# Nanobody variants against D,D-heptose 1,7-bisphosphate phosphatase

The target was D,D-heptose 1,7-bisphosphate phosphatase from Armatimonadota, and the sequence used may represent one domain of it. The site spanned a helix, a neighboring strand and nearby loops. All structures and binding outcomes here were computed, with nothing measured in an assay.

Target sequence: MRRALFLDRDGVLNVDISPYVPDLASFEVFPYTLDALKMFHEAGFEFYVVSNQQGVSLGITPAGELEKMSQRLQEIVRPHGFEFRRFYYATDLDEADHPWRKPKPGMILQAVEDFGISLEGALLIGDKWSDIVAAEAAGIPGYLVYSGVSSSRADWEGRCHPAGEFSNLLEAAHALAIA

Starting nanobody (VHH): EVQLVESGGGLVQAGGSLRLFCAASGFTFSKSYMAWLRQAPGKRREWVADIISDGGAIYADSVKDRFTISRDNAKNTVSLQMNSLKPEDTAIYFCARGEVEIGPGAIYISLDFDYWGQGTQVTVSS

Here is the predicted structure of the unmutated complex.
Amino acid sequence: MRRALFLDRDGVLNVDISPYVPDLASFEVFPYTLDALKMFHEAGFEFYVVSNQQGVSLGITPAGELEKMSQRLQEIVRPHGFEFRRFYYATDLDEADHPWRKPKPGMILQAVEDFGISLEGALLIGDKWSDIVAAEAAGIPGYLVYSGVSSSRADWEGRCHPAGEFSNLLEAAHALAIA
Amino acid sequence: EVQLVESGGGLVQAGGSLRLFCAASGFTFSKSYMAWLRQAPGKRREWVADIISDGGAIYADSVKDRFTISRDNAKNTVSLQMNSLKPEDTAIYFCARGEVEIGPGAIYISLDFDYWGQGTQVTVSS
């Protein structure tokens, strides 16, 4: 049975931009992202993006730009024989308290329903405390990377319980992308 | 019911051109992410090109600068203009659909193509 890898987008796959990445021109995939994803793919993982994108409702990121960013990520991986299965974006305002918006597990649970995913052996990798809480709420281990919003333990300590922490996605892959 | 019907395939000499067409029905075409895939004898199906709802297109390296994907949202068609054809382009070509789903406060983007047509054969002779 293949394992699910739930991935935050900004600060994990691509450079984080405050407050949100506004367009494809500003969307910078890290130079190590492909190598990390190749390791996870070889280890039997399938990929699901779960990302808060309030920028859509705030008028910062047009919805069509999310399509282009998702297409860019697929363009990077498809020549290497794999793909992201689905991108989930929580686009409502924070105050709407949408069930998809992390730290709630709604996007993870929706992927489980959509694809019949077993959460046995599943992981989440994110760059914020809210990613880890979403993983905890879904009953899977969450791993924190310091390549985005969080730069030290002070940014998350006391708010969540990461199963581990790494400098970036590639370091996470070296530790976690094992059969 | 979703239907994708490919046409325009045939036999062509190396260096020649063909234009493939895909007629789509049974879904909201203008909101869909569309692709061409191909499968050569004895090989796995490979991605050729795709096109998002607003016309943005990307291509496999092997066909870049030779093939052009386009869409006509008024006619619910996707086409693939294939120029400078090579024998290694010989394959069955499939039109495929991905989905962009927009709901209140939520967007799904499925780029894992899960519907294919029957295919149209392209044979490039040396």
């Amino acid at each position: 049975m293949r394992r699910a890898l739930f991935l935050d987008r900004d600060g994990v796959l691509n450079v984080d931009i405050s407050p949100y990445v506004p367009d494809l021109a500003s969307f910078e995939v890290f130079p190590y992202t492909l190598d990390a994803l190749k390791m996870f793919h070889e280890a039997g993982f399938e990929f699901y993006v779960v990302s808060n994108q309030q920028g859509v409702s705030l008028g910062i990121t047009p919805a069509g730009e999310l399509e282009k960013m998702s297409q860019r990520l697929q363009e990077i991986v498809r020549p290497h024989g794999f793909e992201f299965r689905r991108f989930y974006y929580a686009t409502d305002l924070d105050e709407a308290d949408h069930p998809w918006r992390k730290p709630k597990p709604g996007m993870i649970l929706q992927a489980v329903e959509d694809f019949g995913i077993s959460l046995e052996g599943a992981l989440l990798i994110g760059d914020k405390w809210s990613d880890i809480v979403a993983a905890e709420a879904a009953g899977i281990p969450g791993y924190l990377v310091y390549s985005g919003v969080s730069s030290s333990r002070a940014d998350w300590e006391g708010r969540c319980h990461p199963a581990g922490e790494f400098s970036n996605l590639l370091e996470a892959a070296h530790a976690l992308a094992i059969a | 019911e979703v239907q994708l019907v490919e046409s325009g395939g045939g036999l062509v000499q190396a260096g020649g051109s063909l234009r493939l067409f895909c007629a789509a029905s049974g879904f909201t075409f203008s909101k869909s992410y569309m692709a061409w895939l191909r499968q050569a004898p004895g090989k796995r199906r490979e991605w050729v090109a795709d096109i998002i709802s607003d016309g943005g297109a990307i291509y496999a390296d092997s066909v870049k600068d030779r093939f052009t994907i386009s869409r006509d949202n008024a006619k619910n068609t996707v086409s693939l203009q294939m120029n400078s054809l090579k024998p290694e382009d010989t394959a069955i070509y499939f039109c495929a659909r991905g989905e962009v789903e927009i709901g209140p406060g939520a967007i799904y983007i499925s780029l894992d193509f899960d519907y294919w047509g029957q295919g149209t054969q392209v044979t490039v002779s040396s």

Numbering runs sequentially along each chain, without an antibody scheme. In the starting model, the binder's CDR2 faced E67, K68, Q71 and R78 on the target helix, while its CDR3 paired backbone to backbone with target strand residues F87 and Y89. Each candidate carried one substitution in the parent, the best design up to that point.

## 1. I52->H

The calculation strongly disfavored I52->H. In the parent, this CDR2 isoleucine rested against target K68 and Q71. The histidine candidate could not be placed reliably, so its contacts were unknown, but a flat, polar ring may be a poor replacement for a branched hydrocarbon.

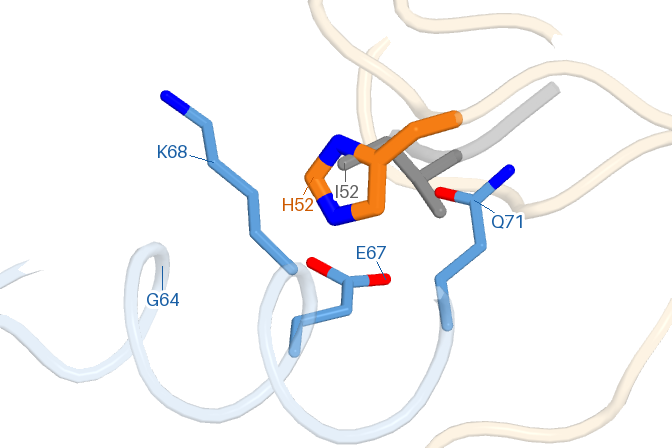
Binder I52->H, with the old side chain in gray, the new one in orange, and target G64, E67, K68 and Q71 in blue. Dashes in these pictures mark polar contacts in a single prediction; the text follows the consensus of the predictions, so the two can differ.

## 2. D50->Q

Predicted affinity was lower with D50->Q. The CDR2 aspartate had formed a hydrogen bond to target Q71 and a salt bridge with target R78. No trustworthy pose emerged for glutamine, which can hydrogen-bond but is neutral, so the loss of charge was a plausible cause.

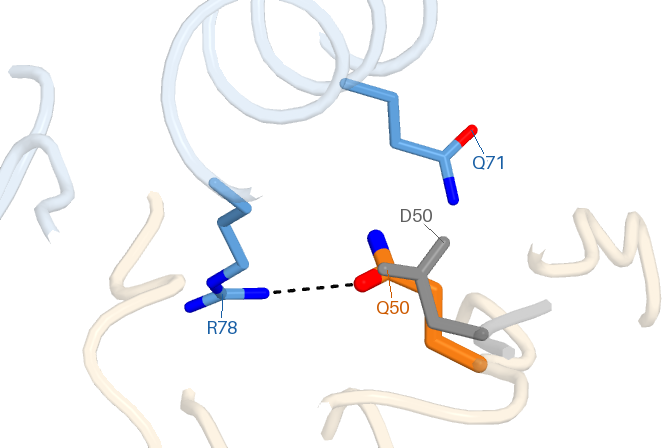
Binder D50->Q beside target Q71 and R78.

## 3. L111->K

L111->K made the nanobody less likely to bind, by the model. This CDR3 leucine had nestled against target S70, Q74 and F87, with its backbone hydrogen-bonded to target R78. The lysine candidate's placement was uncertain, though a positive charge may be costly so near that arginine.

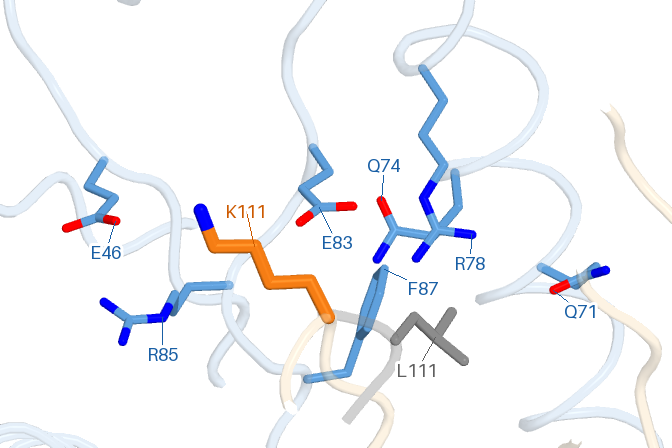
Binder L111->K with target residues including Q74, R78 and F87.

## 4. P104->T

P104->T left predicted affinity about the same, and the parent was retained. Proline and threonine at this CDR3 position both made a backbone hydrogen bond to target H98. A contact through the main chain may depend little on the side chain attached.

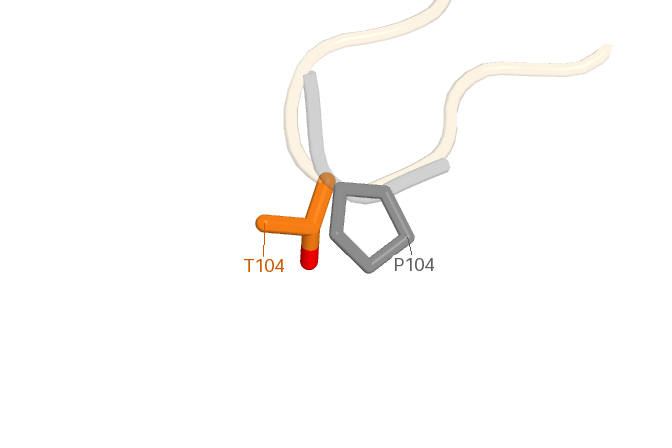
Binder P104->T, with no target residue near enough to be drawn.

## 5. I52->Y

With I52->Y, modelled binding became far less likely. Isoleucine's fit against target K68 and Q71 gave way to a complex too uncertain to interpret. Tyrosine's large, rigid ring may have needed more room than the helix surface allowed.

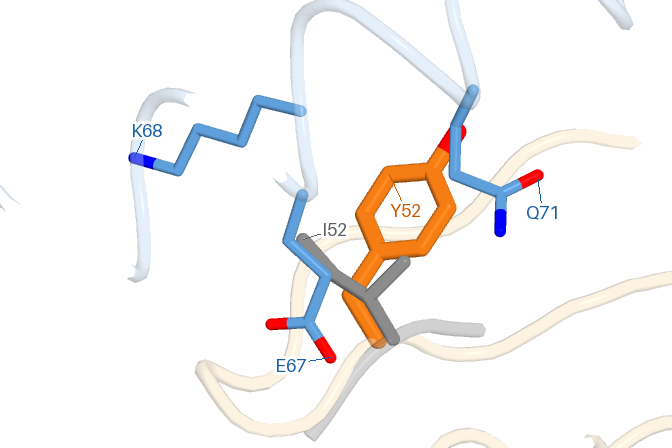
Binder I52->Y near target E67, K68 and Q71.

## 6. G56->N

G56->N was favored by the calculation, and this candidate became the parent. Glycine in CDR2 had reached target Q71 only through a backbone hydrogen bond. Asparagine preserved that bond and also bonded to Q71 through its side chain. Amides both donate and accept hydrogen bonds, so this pairing probably contributed to the gain.

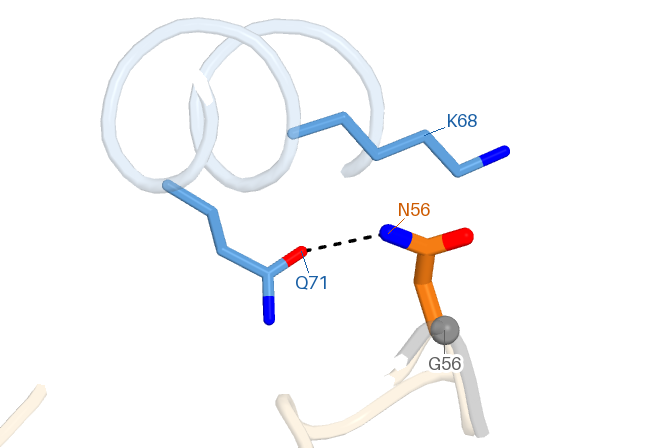
Binder G56->N alongside target K68 and Q71.

## 7. D50->G

Predicted affinity fell sharply with D50->G, made in the parent now carrying N56. The model found no dependable arrangement for this candidate. Glycine has no side chain to engage target Q71 or R78, so the simplest inference was that the aspartate's hydrogen bond and salt bridge had helped anchor the binder.

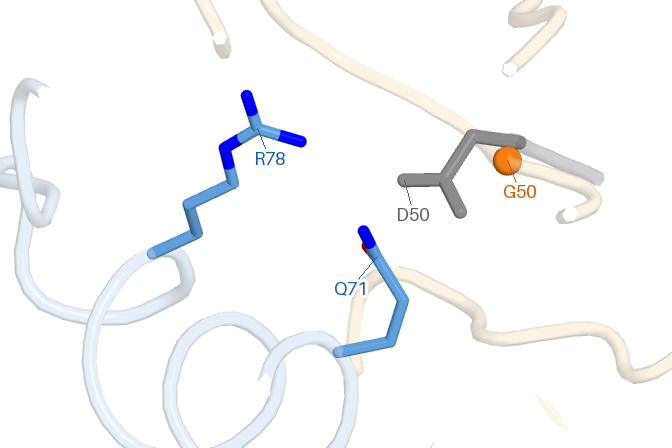
Binder D50->G with target Q71 and R78.

## 8. D54->Y

The calculation was essentially indifferent to D54->Y, which was not carried forward. The CDR2 aspartate's salt bridge with target K68 was replaced by tyrosine lying against target G64 and E67. Elsewhere, binder L111 gained contact with target F87. The added packing may have offset the lost charge pair.

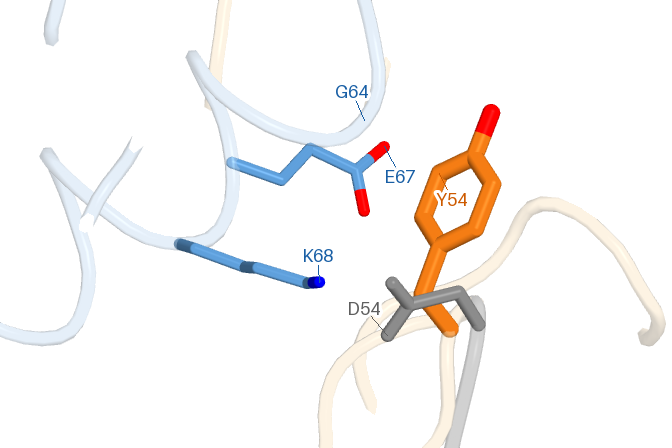
Binder D54->Y near target G64, E67 and K68.

## 9. L111->K

In the N56 parent, L111->K was heavily disfavored by the calculation. Leucine here touched target S70, Q71 and Q74 and kept its backbone bond to target R78. Lysine again yielded no reliable pose, consistent with a penalty for partly burying a charge. The contacts did not explain why the drop was larger this time.

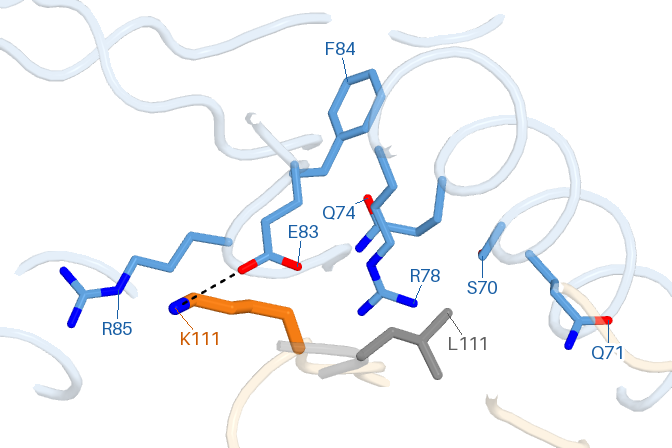
Binder L111->K amid target residues including S70, Q71, Q74 and R78.

## 10. S53->T

S53->T raised predicted affinity and joined N56 in the parent. Serine and threonine at this CDR2 position both hydrogen-bonded to target E67. The differences lay elsewhere: binder N56 now leaned on target K68, and the backbone of binder L111 gained a hydrogen bond to target Q74. Threonine's extra methyl group may have steadied the loop while its hydroxyl went on serving the glutamate.

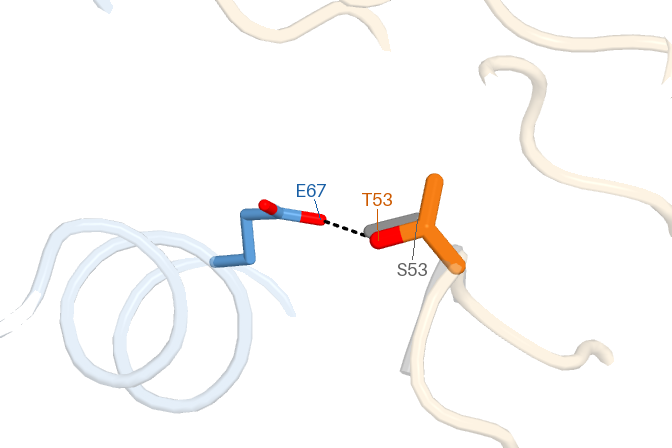
Binder S53->T next to target E67.

## 11. I52->L

By the model, the I52->L candidate was much less likely to bind. The parent's isoleucine fitted against target E67, K68 and Q71, whereas the leucine version could not be positioned with confidence. These side chains share size and nonpolar character but branch at different carbons, suggesting that shape mattered here.

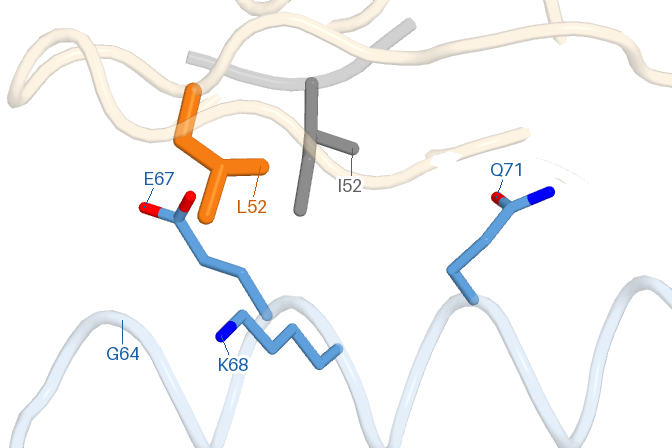
Binder I52->L with target G64, E67, K68 and Q71.

## 12. L111->H

L111->H lowered predicted affinity. Leucine had contacted target S70, Q71 and Q74, with backbone hydrogen bonds to Q74 and R78. Histidine instead sat against target Q74 and F87, hydrogen-bonded to Q74, and paired its backbone with that of target R85.

The changes spread further. Binder T53 and V100 gained packing with target E67, as did binder S110 with target R86. Binder Y33 lost its hydrogen bond and packing with target E67, and binder D112 lost its packing with target E83. The new contacts apparently did not repay those given up.

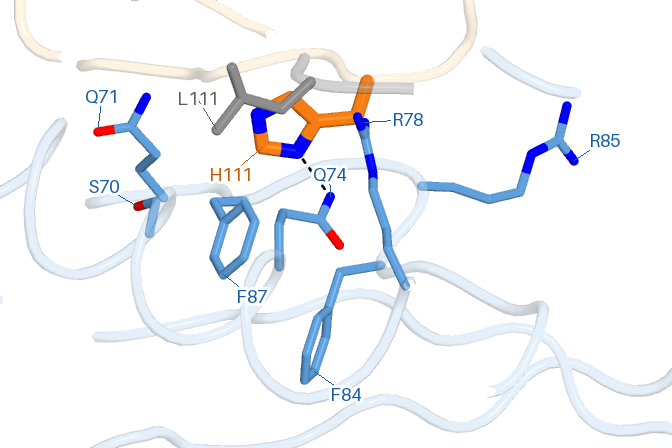
Binder L111->H among target residues including Q74, R78, R85 and F87.

## 13. D54->Q

Predicted affinity hardly moved with D54->Q, so the parent kept its aspartate. In place of the salt bridge to target K68, glutamine touched target G64 and hydrogen-bonded to its backbone and to target E67. As with tyrosine, one set of interactions seemed to compensate for another.

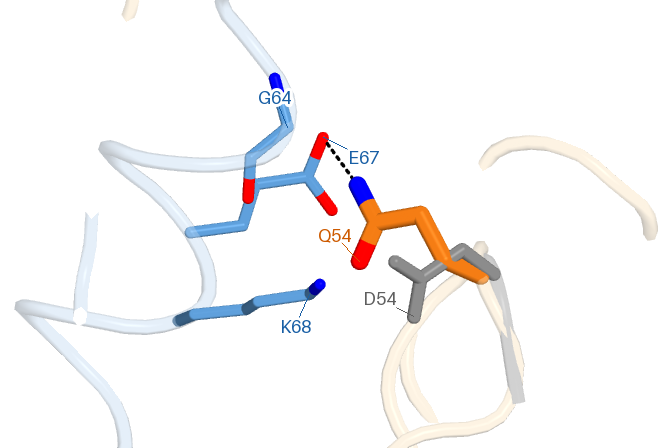
Binder D54->Q beside target G64, E67 and K68.

## 14. Y108->V

The calculation favored Y108->V, which was carried forward with T53 and N56. Despite being smaller, valine at this CDR3 position touched the same target residues as tyrosine: R86, Y88 and W100. Binder V100 gained contact with target E67, binder S110 settled against target R86, and binder D112 formed a salt bridge with that arginine. Valine suits extended backbones, and its compact shape may have let neighboring residues approach the target strand.

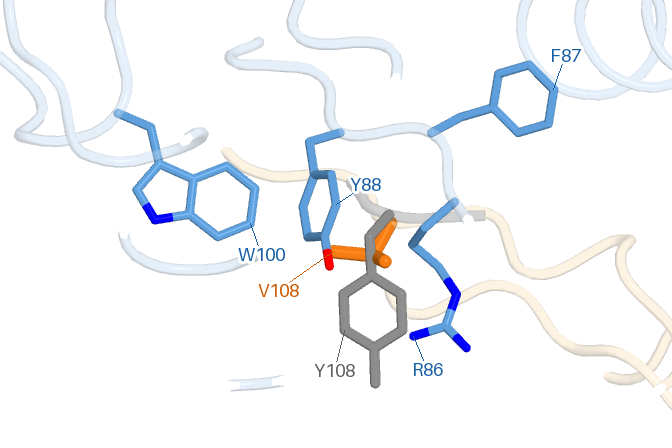
Binder Y108->V with target R86, F87, Y88 and W100.

## 15. I52->Q

I52->Q gave a far lower predicted affinity, and the parent stood. Where isoleucine had spanned target E67, K68 and Q71, glutamine touched only Q71. Binder Y33 also lost its packing with target E67, binder T53 its hydrogen bond to that residue, and binder D50 its salt bridge with target R78. These losses suggested that isoleucine helped seat the surrounding residues on the helix.

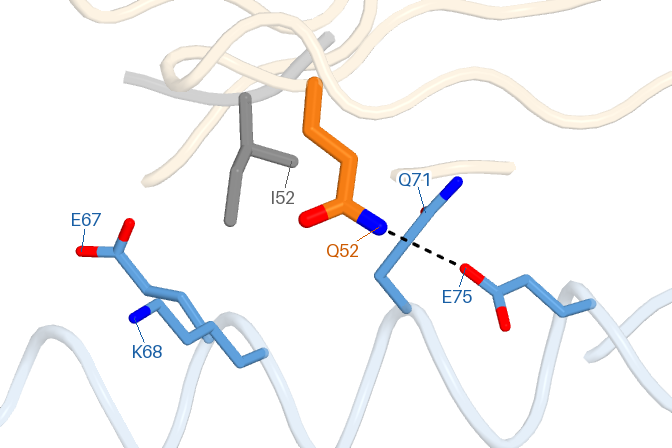
Binder I52->Q near target E67, K68, Q71 and E75.

## The resulting design

The best design combined S53->T + G56->N + Y108->V. The calculation favored it far above the start and gave it a confidently predicted interface.

Final sequence: EVQLVESGGGLVQAGGSLRLFCAASGFTFSKSYMAWLRQAPGKRREWVADIITDGNAIYADSVKDRFTISRDNAKNTVSLQMNSLKPEDTAIYFCARGEVEIGPGAIVISLDFDYWGQGTQVTVSS

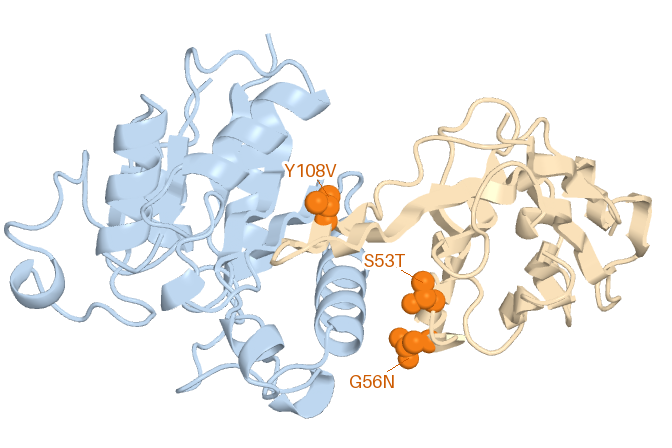
The whole final complex, with the target in pale blue, the binder in pale orange, and the side chains from S53->T + G56->N + Y108->V as orange spheres.

## What this target wants from a binder

Along the target helix, the predictions favored a closely fitted nonpolar residue among polar partners. Binder position 52 preferred isoleucine against target E67, K68 and Q71, and position 50 preferred aspartate facing target Q71 and R78. Binder T53 supplied a hydroxyl for target E67, and binder N56 an amide for target Q71.

In CDR3, the predictions favored compact valine over tyrosine at binder position 108, and nonpolar leucine at 111. Binder I107 and I109 paired with the target strand in both the starting and final models, although their side chains were never varied. Binder positions 54 and 104 tolerated the alternatives tried, without benefit.

The substitutions to avoid, by the model, were histidine, tyrosine, glutamine and even leucine at binder position 52, neutral glutamine or glycine at 50, and lysine or histidine at 111.